# Substitutions in a minibinder against a protein-glutamate methylesterase

The surface covered by this binder lay on a protein-glutamate methylesterase from Methylococcaceae. It took in a helix, the loop before it and the strand residues beyond it, and it mixed hydrophobic side chains with acidic ones.

Target sequence: MYRLLTIGFSAGGIPLAQHIFAALPASYPMPIAVVAHLPAGEDCDLVEVLASSTALRVVMAEDKSPLEPGMVYVAPPDYHLLVEKSGRLALSVDPPVKSVRPSIDVLFQSAAEAFEKDLIAVALSGANSDGVQGMAAVKELGGLTIVLDPLQTDIHTLPAAVVEAVDVDYVANIEEIASLLRAALEQA

Starting binder sequence: SPLSREERERKARAELRVELGLELAAKMRARGVPEARARAITQQYYKEYREARGIGFDFEAFLRRYVQ

The predicted pose of the binder on its target:
Amino acid sequence: MYRLLTIGFSAGGIPLAQHIFAALPASYPMPIAVVAHLPAGEDCDLVEVLASSTALRVVMAEDKSPLEPGMVYVAPPDYHLLVEKSGRLALSVDPPVKSVRPSIDVLFQSAAEAFEKDLIAVALSGANSDGVQGMAAVKELGGLTIVLDPLQTDIHTLPAAVVEAVDVDYVANIEEIASLLRAALEQA
Amino acid sequence: SPLSREERERKARAELRVELGLELAAKMRARGVPEARARAITQQYYKEYREARGIGFDFEAFLRRYVQ
């Protein structure tokens, strides 16, 4: 049974994440952790934007908080979001990775180490390759790896780099991703 | 900032995968390939492109086998 869903994206990813969260029920049994980084100069309240499209409860992640079902935890600006081996969240001001903080690699790597085969990781659209090494770690440690089909987005740098570097379990369009995440509820 | 040779090669392979993938999609649309079949062909394309390590991928042969 999967116990954690992690989602990473940058440019172009907000509508895709909204589509996913609109398709999930309020009773979704996995907590969800999100790292998004947007182009410099972009000013949006990501928590508010994502919350507008879903029955799930979307919050800004806090240091040391436990992971709760039906919750979406969004990495705050300028902190790395990690999953500790205890299964709690952590925030860190360690240096940027590939010039970004939060880093998708940091979330995926720490979640993979904590949850191994019980983890689902999803990479959506993005303009750089932050997330590729983390996805490789998820695959290596037995987690389920899902990436947006690079042909389904104009901003394909991230998903194309993932497909090149990692033999992910699914390369899928957004409707297929939503279906996979609903089907994961039946894994026992 | 200059990339290493290995990094440039990986980036080039990823970019070529997208370029050929878009051409594949255009050819499938032009031939009226049904959506479910087009998705299956795209998945096979990703698999064969990876196995050929990009530069060894014979796109014209792929089209002949899967896209009439």
């Amino acid at each position: 049974m999967y116990r954690l869903l992690t989602i990473g994206f940058s440019a172009g990813g907000i509508p895709l994440a909204q589509h996913i969260f609109a398709a999930l029920p309020a009773s979704y049994p996995m907590p969800i952790a999100v790292v998004a980084h947007l182009p410099a100069g972009e000013d949006c309240d990501l928590v508010e934007v994502l919350a507008s499209s879903t029955a799930l409860r979307v919050v800004m992640a806090e240091d040391k908080s436990p992971l709760e079902p039906g919750m979406v935890y969004v990495a705050p600006p300028d902190y790395h979001l990690l999953v500790e081996k205890s299964g709690r969240l952590a925030l860190s001001v360690d240096p940027p990775v590939k010039s970004v903080r939060p880093s998708i690699d940091v979330l995926f790597q720490s979640a993979a180490e904590a949850f191994e085969k019980d983890l689902i990781a999803v990479a959506l659209s993005g303009a750089n390759s932050d997330g590729v090494q983390g996805m490789a770690a998820v695959k290596e440690l037995g987690g389920l790896t899902i990436v947006l089909d690079p042909l389904q987005t104009d901003i394909h740098t991230l998903p194309a780099a993932v497909v090149e570097a990692v033999d992910v379990d699914y390369v899928a369009n957004i409707e297929e991703i939503a279906s996979l995440l609903r089907a994961a509820l039946e894994q026992a | 900032s200059p990339l290493s040779r290995e990094e440039r090669e990986r980036k080039a392979r990823a970019e070529l995968r997208v370029e050929l993938g878009l051409e594949l999609a255009a050819k499938m649309r032009a031939r009226g390939v049904p959506e479910a079949r087009a998705r299956a062909i795209t998945q096979q394309y990703y698999k064969e492109y990876r196995e050929a390590r990009g530069i060894g991928f014979d796109f014209e042969a792929f089209l002949r086998r899967y896209v009439q």

All structures and effects described here came from a computational model and remain unverified by measurement.

The binder had 68 residues, so every higher residue number below belongs to the target. At the start, its first helix lay against the target's Leu151, His156, Ala160, Val163 and Glu164. Its second helix placed Tyr46 among Asp149, Pro150, Leu151 and Val171, with polar contacts on either side. Each design was built on the best one so far, the current lead, and compared with it.

## T42I and Q43N

The first design changed two residues in the binder's second helix. Thr42 had grazed the target's Asp149 and Leu151, and Gln43 had hydrogen-bonded to the backbone of Val171. When T42I and Q43N were put into the binder, predicted affinity rose, and this design became the current lead.

Ile42 rested against Leu151, while the shorter Asn43 made no lasting contact. Added hydrophobic contact may have offset the lost hydrogen bond, but the gain could not be assigned to either substitution.

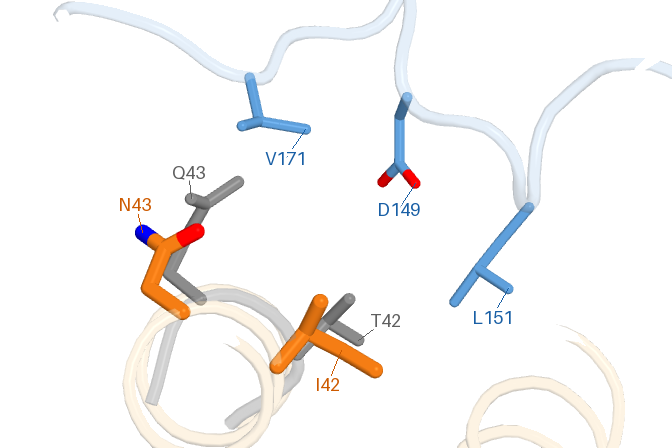
T42I and Q43N near the target's Asp149, Leu151 and Val171, with old side chains in gray, new ones in orange and target residues in blue. Each close-up shows one of several predicted models, with close polar atoms joined by dashes; the description keeps to bonds found in a majority of the models.

## A14G

A14G removed the methyl group of Ala14, which sat in the first helix against the target's Ala160 and Glu164. Per the model, it probably lowered affinity sharply, and alanine was kept.

The binder could no longer be placed reliably on the target. Glycine offers no side chain for packing and tends to destabilize helices, and either effect could have contributed.

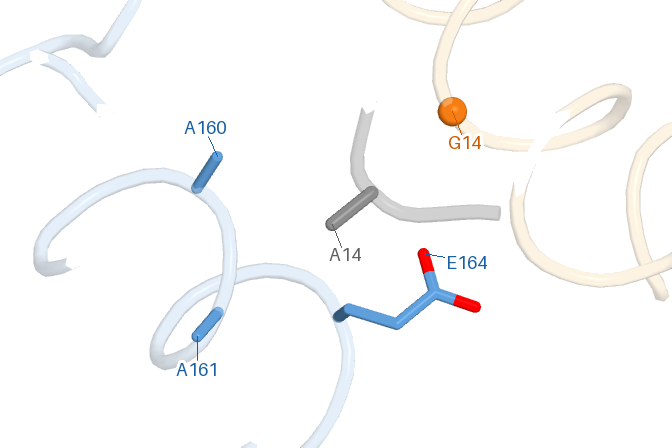
A14G beside the target's Ala160, Ala161 and Glu164.

## V18F

One helical turn along, V18F enlarged the valine that lay against the target's His156. What it produced was weaker predicted binding, so the current lead stood.

No dependable arrangement of the complex emerged. The aromatic ring may have needed more room than the surface near His156 allowed.

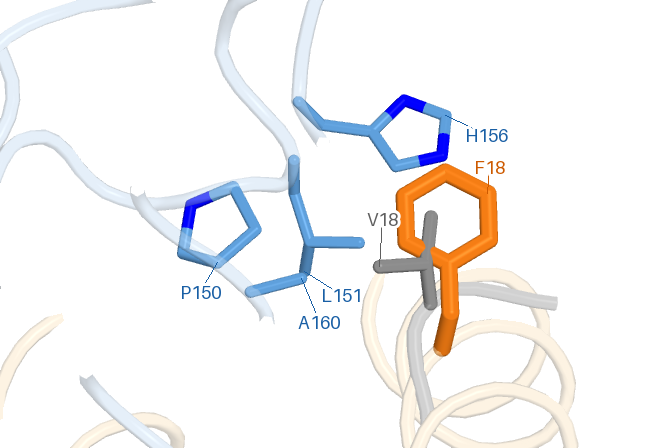
V18F with the target's Pro150, Leu151, His156 and Ala160.

## A14H

A14H set an imidazole ring where the binder's alanine had met Ala160 and Glu164. With histidine in place, predicted affinity fell steeply, and the substitution was dropped.

The bound position was uncertain. Alanine probably marked a close approach between binder and target helices, too narrow for a bulky, polar ring.

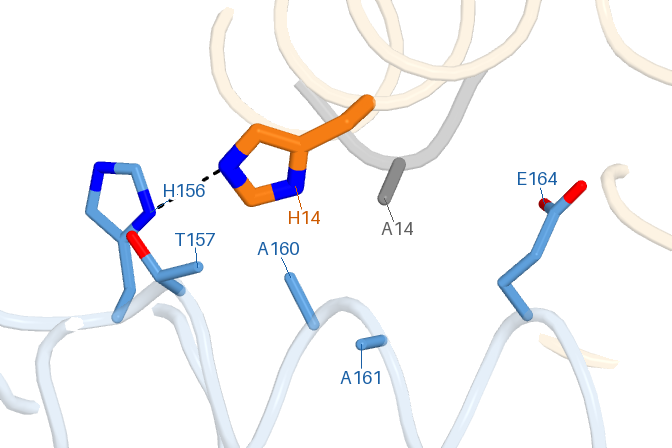
A14H among the target's His156, Thr157, Ala160, Ala161 and Glu164.

## R10A

R10A shortened Arg10, a first-helix residue that had only brushed the target's Glu164. According to the model, it probably boosted affinity, and it was carried into the current lead.

Ala10 was just as peripheral, so the contacts did not explain the gain. Alanine may have steadied the helix or eased repulsion among the binder's nearby positive charges.

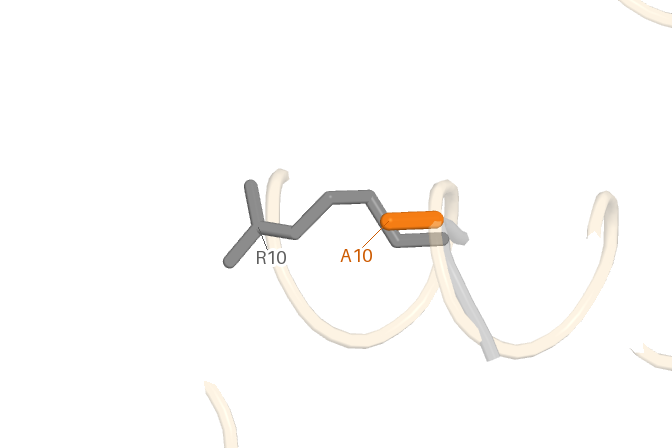
R10A, with no target residue close enough to be drawn.

## A10V and L22G

A10V altered the same peripheral position near Glu164, while L22G removed a first-helix leucine that had leaned on the target's Leu151. What the pair produced was much weaker predicted binding, and neither was retained.

The model found no convincing way to seat this binder. Losing the leucine contact was a plausible cause, but glycine and the β-branched valine are also both poorer helix formers than the residues they replaced.

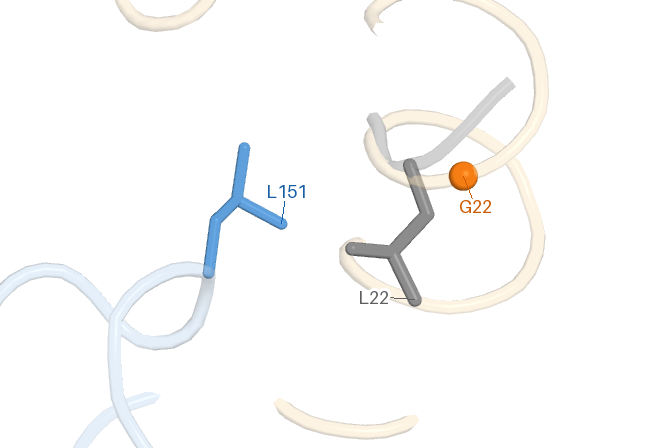
L22G near the target's Leu151, with the variant laid onto the earlier design's pose.

## R17L

R17L replaced a first-helix arginine that had lain against the target's Val163 and formed a salt bridge with Glu164. When leucine was put there, predicted affinity rose greatly, giving a new current lead.

Leu17 pressed against Glu164. The binder's Arg50 now did so too, while Ala14 lost its contact with that glutamate. An exposed salt bridge often yields little net energy, because both charges must shed water to form it. Leucine probably covered the nonpolar part of this surface at a lower cost in desolvation and flexibility.

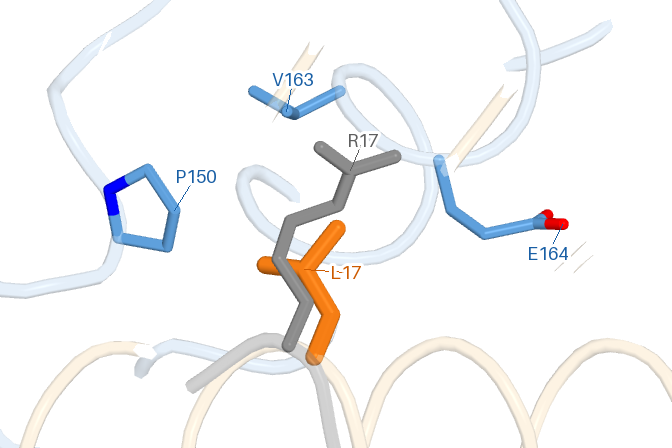
R17L beside the target's Pro150, Val163 and Glu164.

## R13N and R50K

R13N and R50K changed an arginine in each contacting helix. Arg13 had rested on the target's Glu164 and paired with its charge. Arg50 had hydrogen-bonded to the Val163 backbone, lain along Glu164, Val166 and Asp167, and formed a salt bridge with Asp167. Per the model, the substitutions probably lowered affinity, so both arginines stayed.

Asn13 still touched Glu164 but had no charge to offer, and Lys50 made only a hydrogen bond to the Val166 backbone. Lysine evidently did not reproduce the contacts of the broad guanidinium group, although either substitution could have caused the decline.

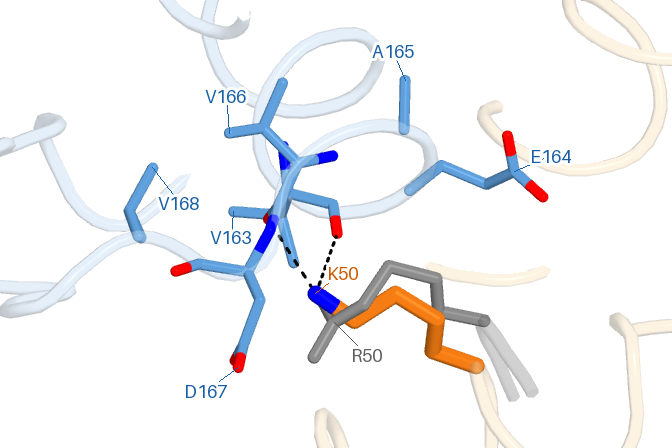
R50K alongside the target's residues Val163 through Val168.

## I42F

I42F exchanged the second-helix isoleucine resting on the target's Leu151 for a larger hydrophobic residue. The result was weaker predicted binding, and Ile42 remained.

Phe42 still met Leu151, and the binder's Arg39 gained a salt bridge with Asp149, but Tyr46 lost its own contact with Leu151. The ring may therefore have crowded a well-placed neighbor.

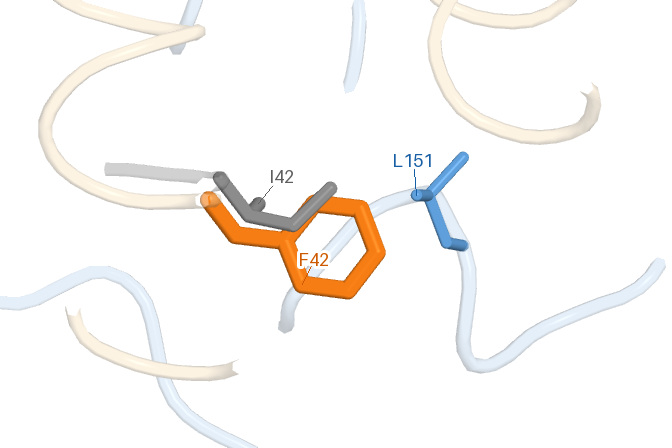
I42F next to the target's Leu151.

## A14V and R39Y

A14V enlarged the alanine that now sat against the target's Ala160 and Ala161. R39Y replaced a second-helix arginine that had formed a salt bridge with Glu176. When both were introduced, predicted affinity roughly held, and the current lead was unchanged.

Val14 kept the alanine's contacts and also reached Glu164, while Tyr39 hydrogen-bonded to the Val171 backbone. Position 14 apparently had room for a modest nonpolar enlargement, although opposing effects of the two substitutions might have canceled.

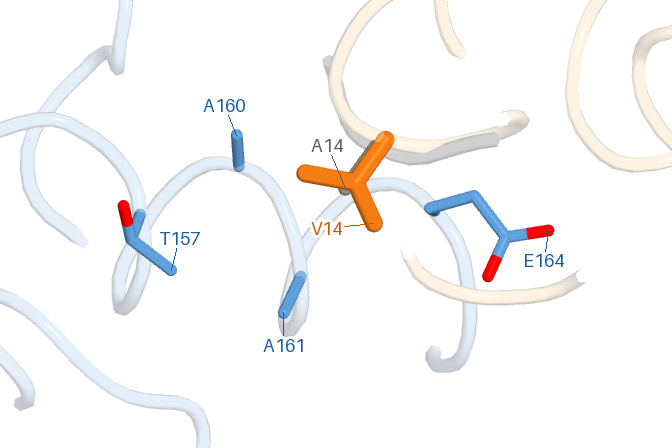
A14V with the target's Thr157, Ala160, Ala161 and Glu164.

## L17R and Y49K

L17R restored arginine where leucine had pressed on the target's Glu164, and Y49K replaced a second-helix tyrosine that had only skimmed the same residue. By the model's estimate, the pair probably lowered affinity severely, and it was discarded.

No trustworthy complex was obtained. The loss agreed with the earlier preference for Leu17, though Lys49 may have added to it. Positive charge near an acidic residue was not in itself an advantage.

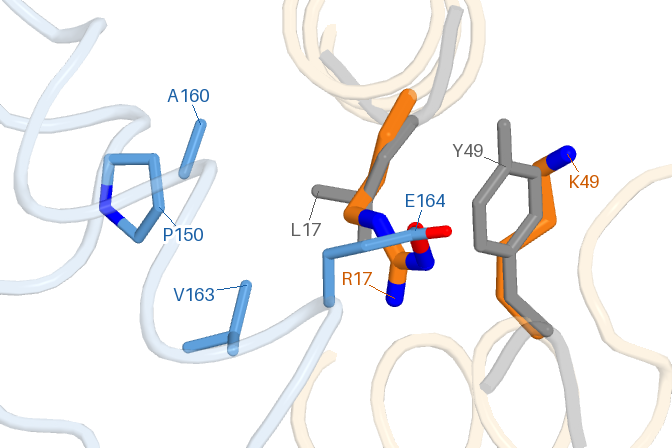
L17R and Y49K near the target's Pro150, Ala160, Val163 and Glu164.

## K11L and N43Q

K11L replaced a first-helix lysine that had no consistent target contact. N43Q returned glutamine to a position where asparagine now just reached the target's Val171. What they produced was tighter predicted binding, and both entered the current lead.

Gln43, longer by a methylene group, regained the hydrogen bond to the Val171 backbone. Leu11 lightly touched Ser129 and Thr157, and the binder's Glu15 gained a hydrogen bond to His156. Any of these changes could have helped, and their contributions were not separated.

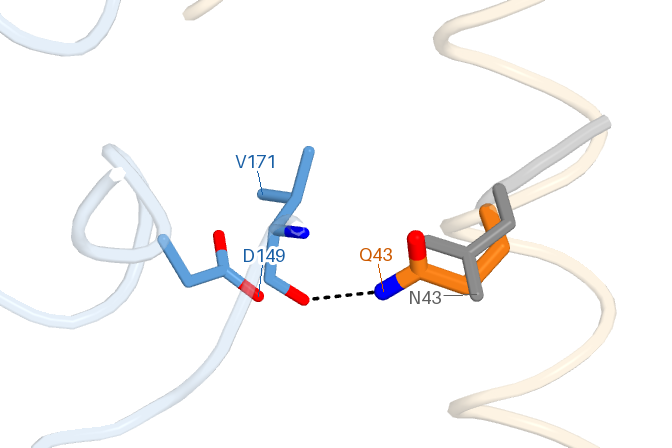
N43Q beside the target's Asp149 and Val171.

## R39M

R39M removed the charge that had paired with the target's Glu176, while keeping a long side chain. Per the model, it probably left affinity about the same, and Arg39 was retained.

Met39 made only glancing contact with Glu176. Together with the design containing Tyr39, this suggested that the salt bridge contributed little.

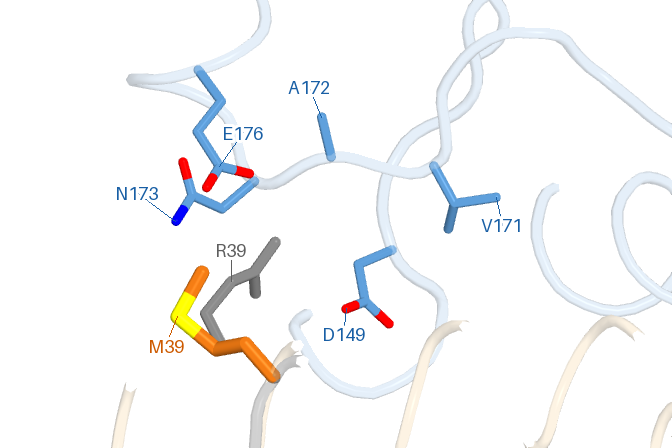
R39M with the target's Asp149, Val171, Ala172, Asn173 and Glu176.

## I42T

I42T put threonine back where the binder's isoleucine had rested on Leu151. When this substitution was made alone, predicted affinity stayed about level, and the current lead kept Ile42.

Thr42 scarcely reached Leu151, so the closer isoleucine contact seemed worth little in this background. That cautioned against crediting Ile42 for the first design's gain, which the contacts left unexplained.

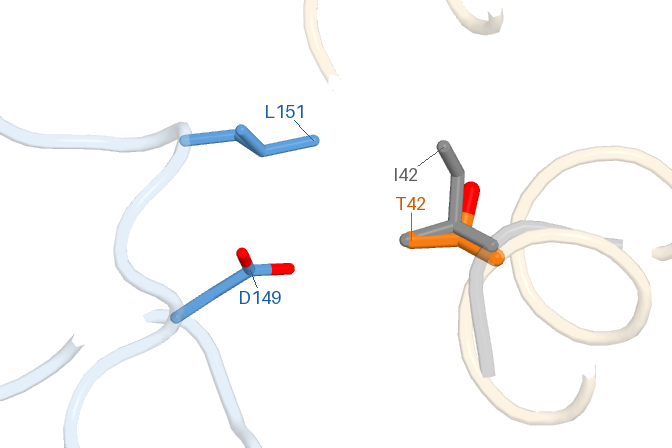
I42T near the target's Asp149 and Leu151.

## A14R and G21M

A14R and G21M enlarged two small residues in the first helix. Ala14 had nestled against the target's Ala160 and Ala161, and Gly21 had made faint contact with Leu151. Together they produced far weaker predicted binding, and neither was adopted.

The model could not settle on a bound arrangement. Arginine probably overfilled position 14, as histidine seemed to have done, but methionine might also have obstructed the approach to Leu151.

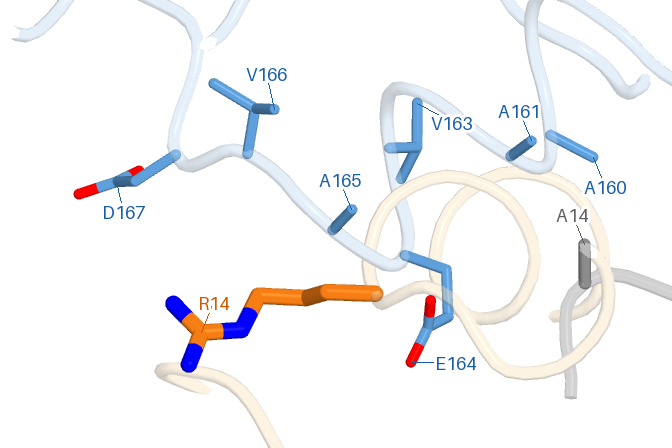
A14R near the target's Ala160, Ala161 and Val163 through Asp167, with the variant laid onto the earlier design's pose.

## The final design: R10A, K11L, R17L and T42I

The best design overall was the one formed by adding K11L and N43Q. Because position 43 had returned to glutamine, it differed from the start only by R10A, K11L, R17L and T42I. Its predicted binding was far better than that of the start, and its interface was modeled with confidence.

Final binder sequence: SPLSREEREALARAELLVELGLELAAKMRARGVPEARARAIIQQYYKEYREARGIGFDFEAFLRRYVQ

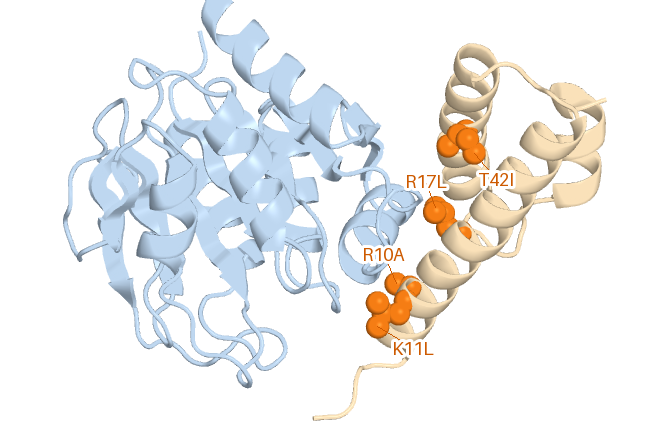
The whole final complex, with the target in pale blue, the binder in pale orange and the side chains that differ from the start as orange spheres.

## What the predictions favored

On the binder's first helix, the predictions favored a closely fitted, largely nonpolar face. The clearest gain came from leucine in place of arginine at position 17, against the target's Val163 and Glu164. Position 14 suited a small nonpolar side chain against Ala160 and Ala161, with alanine retained and valine apparently tolerated. Valine was preferred to phenylalanine at position 18, beside His156, and alanine to arginine at the peripheral position 10. Leu22 covered Leu151, although its removal was tested only in a pair.

Polar contacts surrounded this face. Paired substitutions supported keeping Arg13 for the target's Glu164, Arg50 for Asp167 and the nearby backbone, and Gln43, introduced with Leu11, for the Val171 backbone. Tyr46 hydrogen-bonded to Asp149 and lay amid hydrophobic target residues, but it was never varied. Position 39 was permissive, and position 42 accepted either isoleucine or threonine.

The predictions argued against glycine or bulky residues at position 14, phenylalanine at 18 or 42, and probably glycine at 22. Despite the acidity of this surface, they favored positive charge only at particular sites, and side chains sized to the available space elsewhere.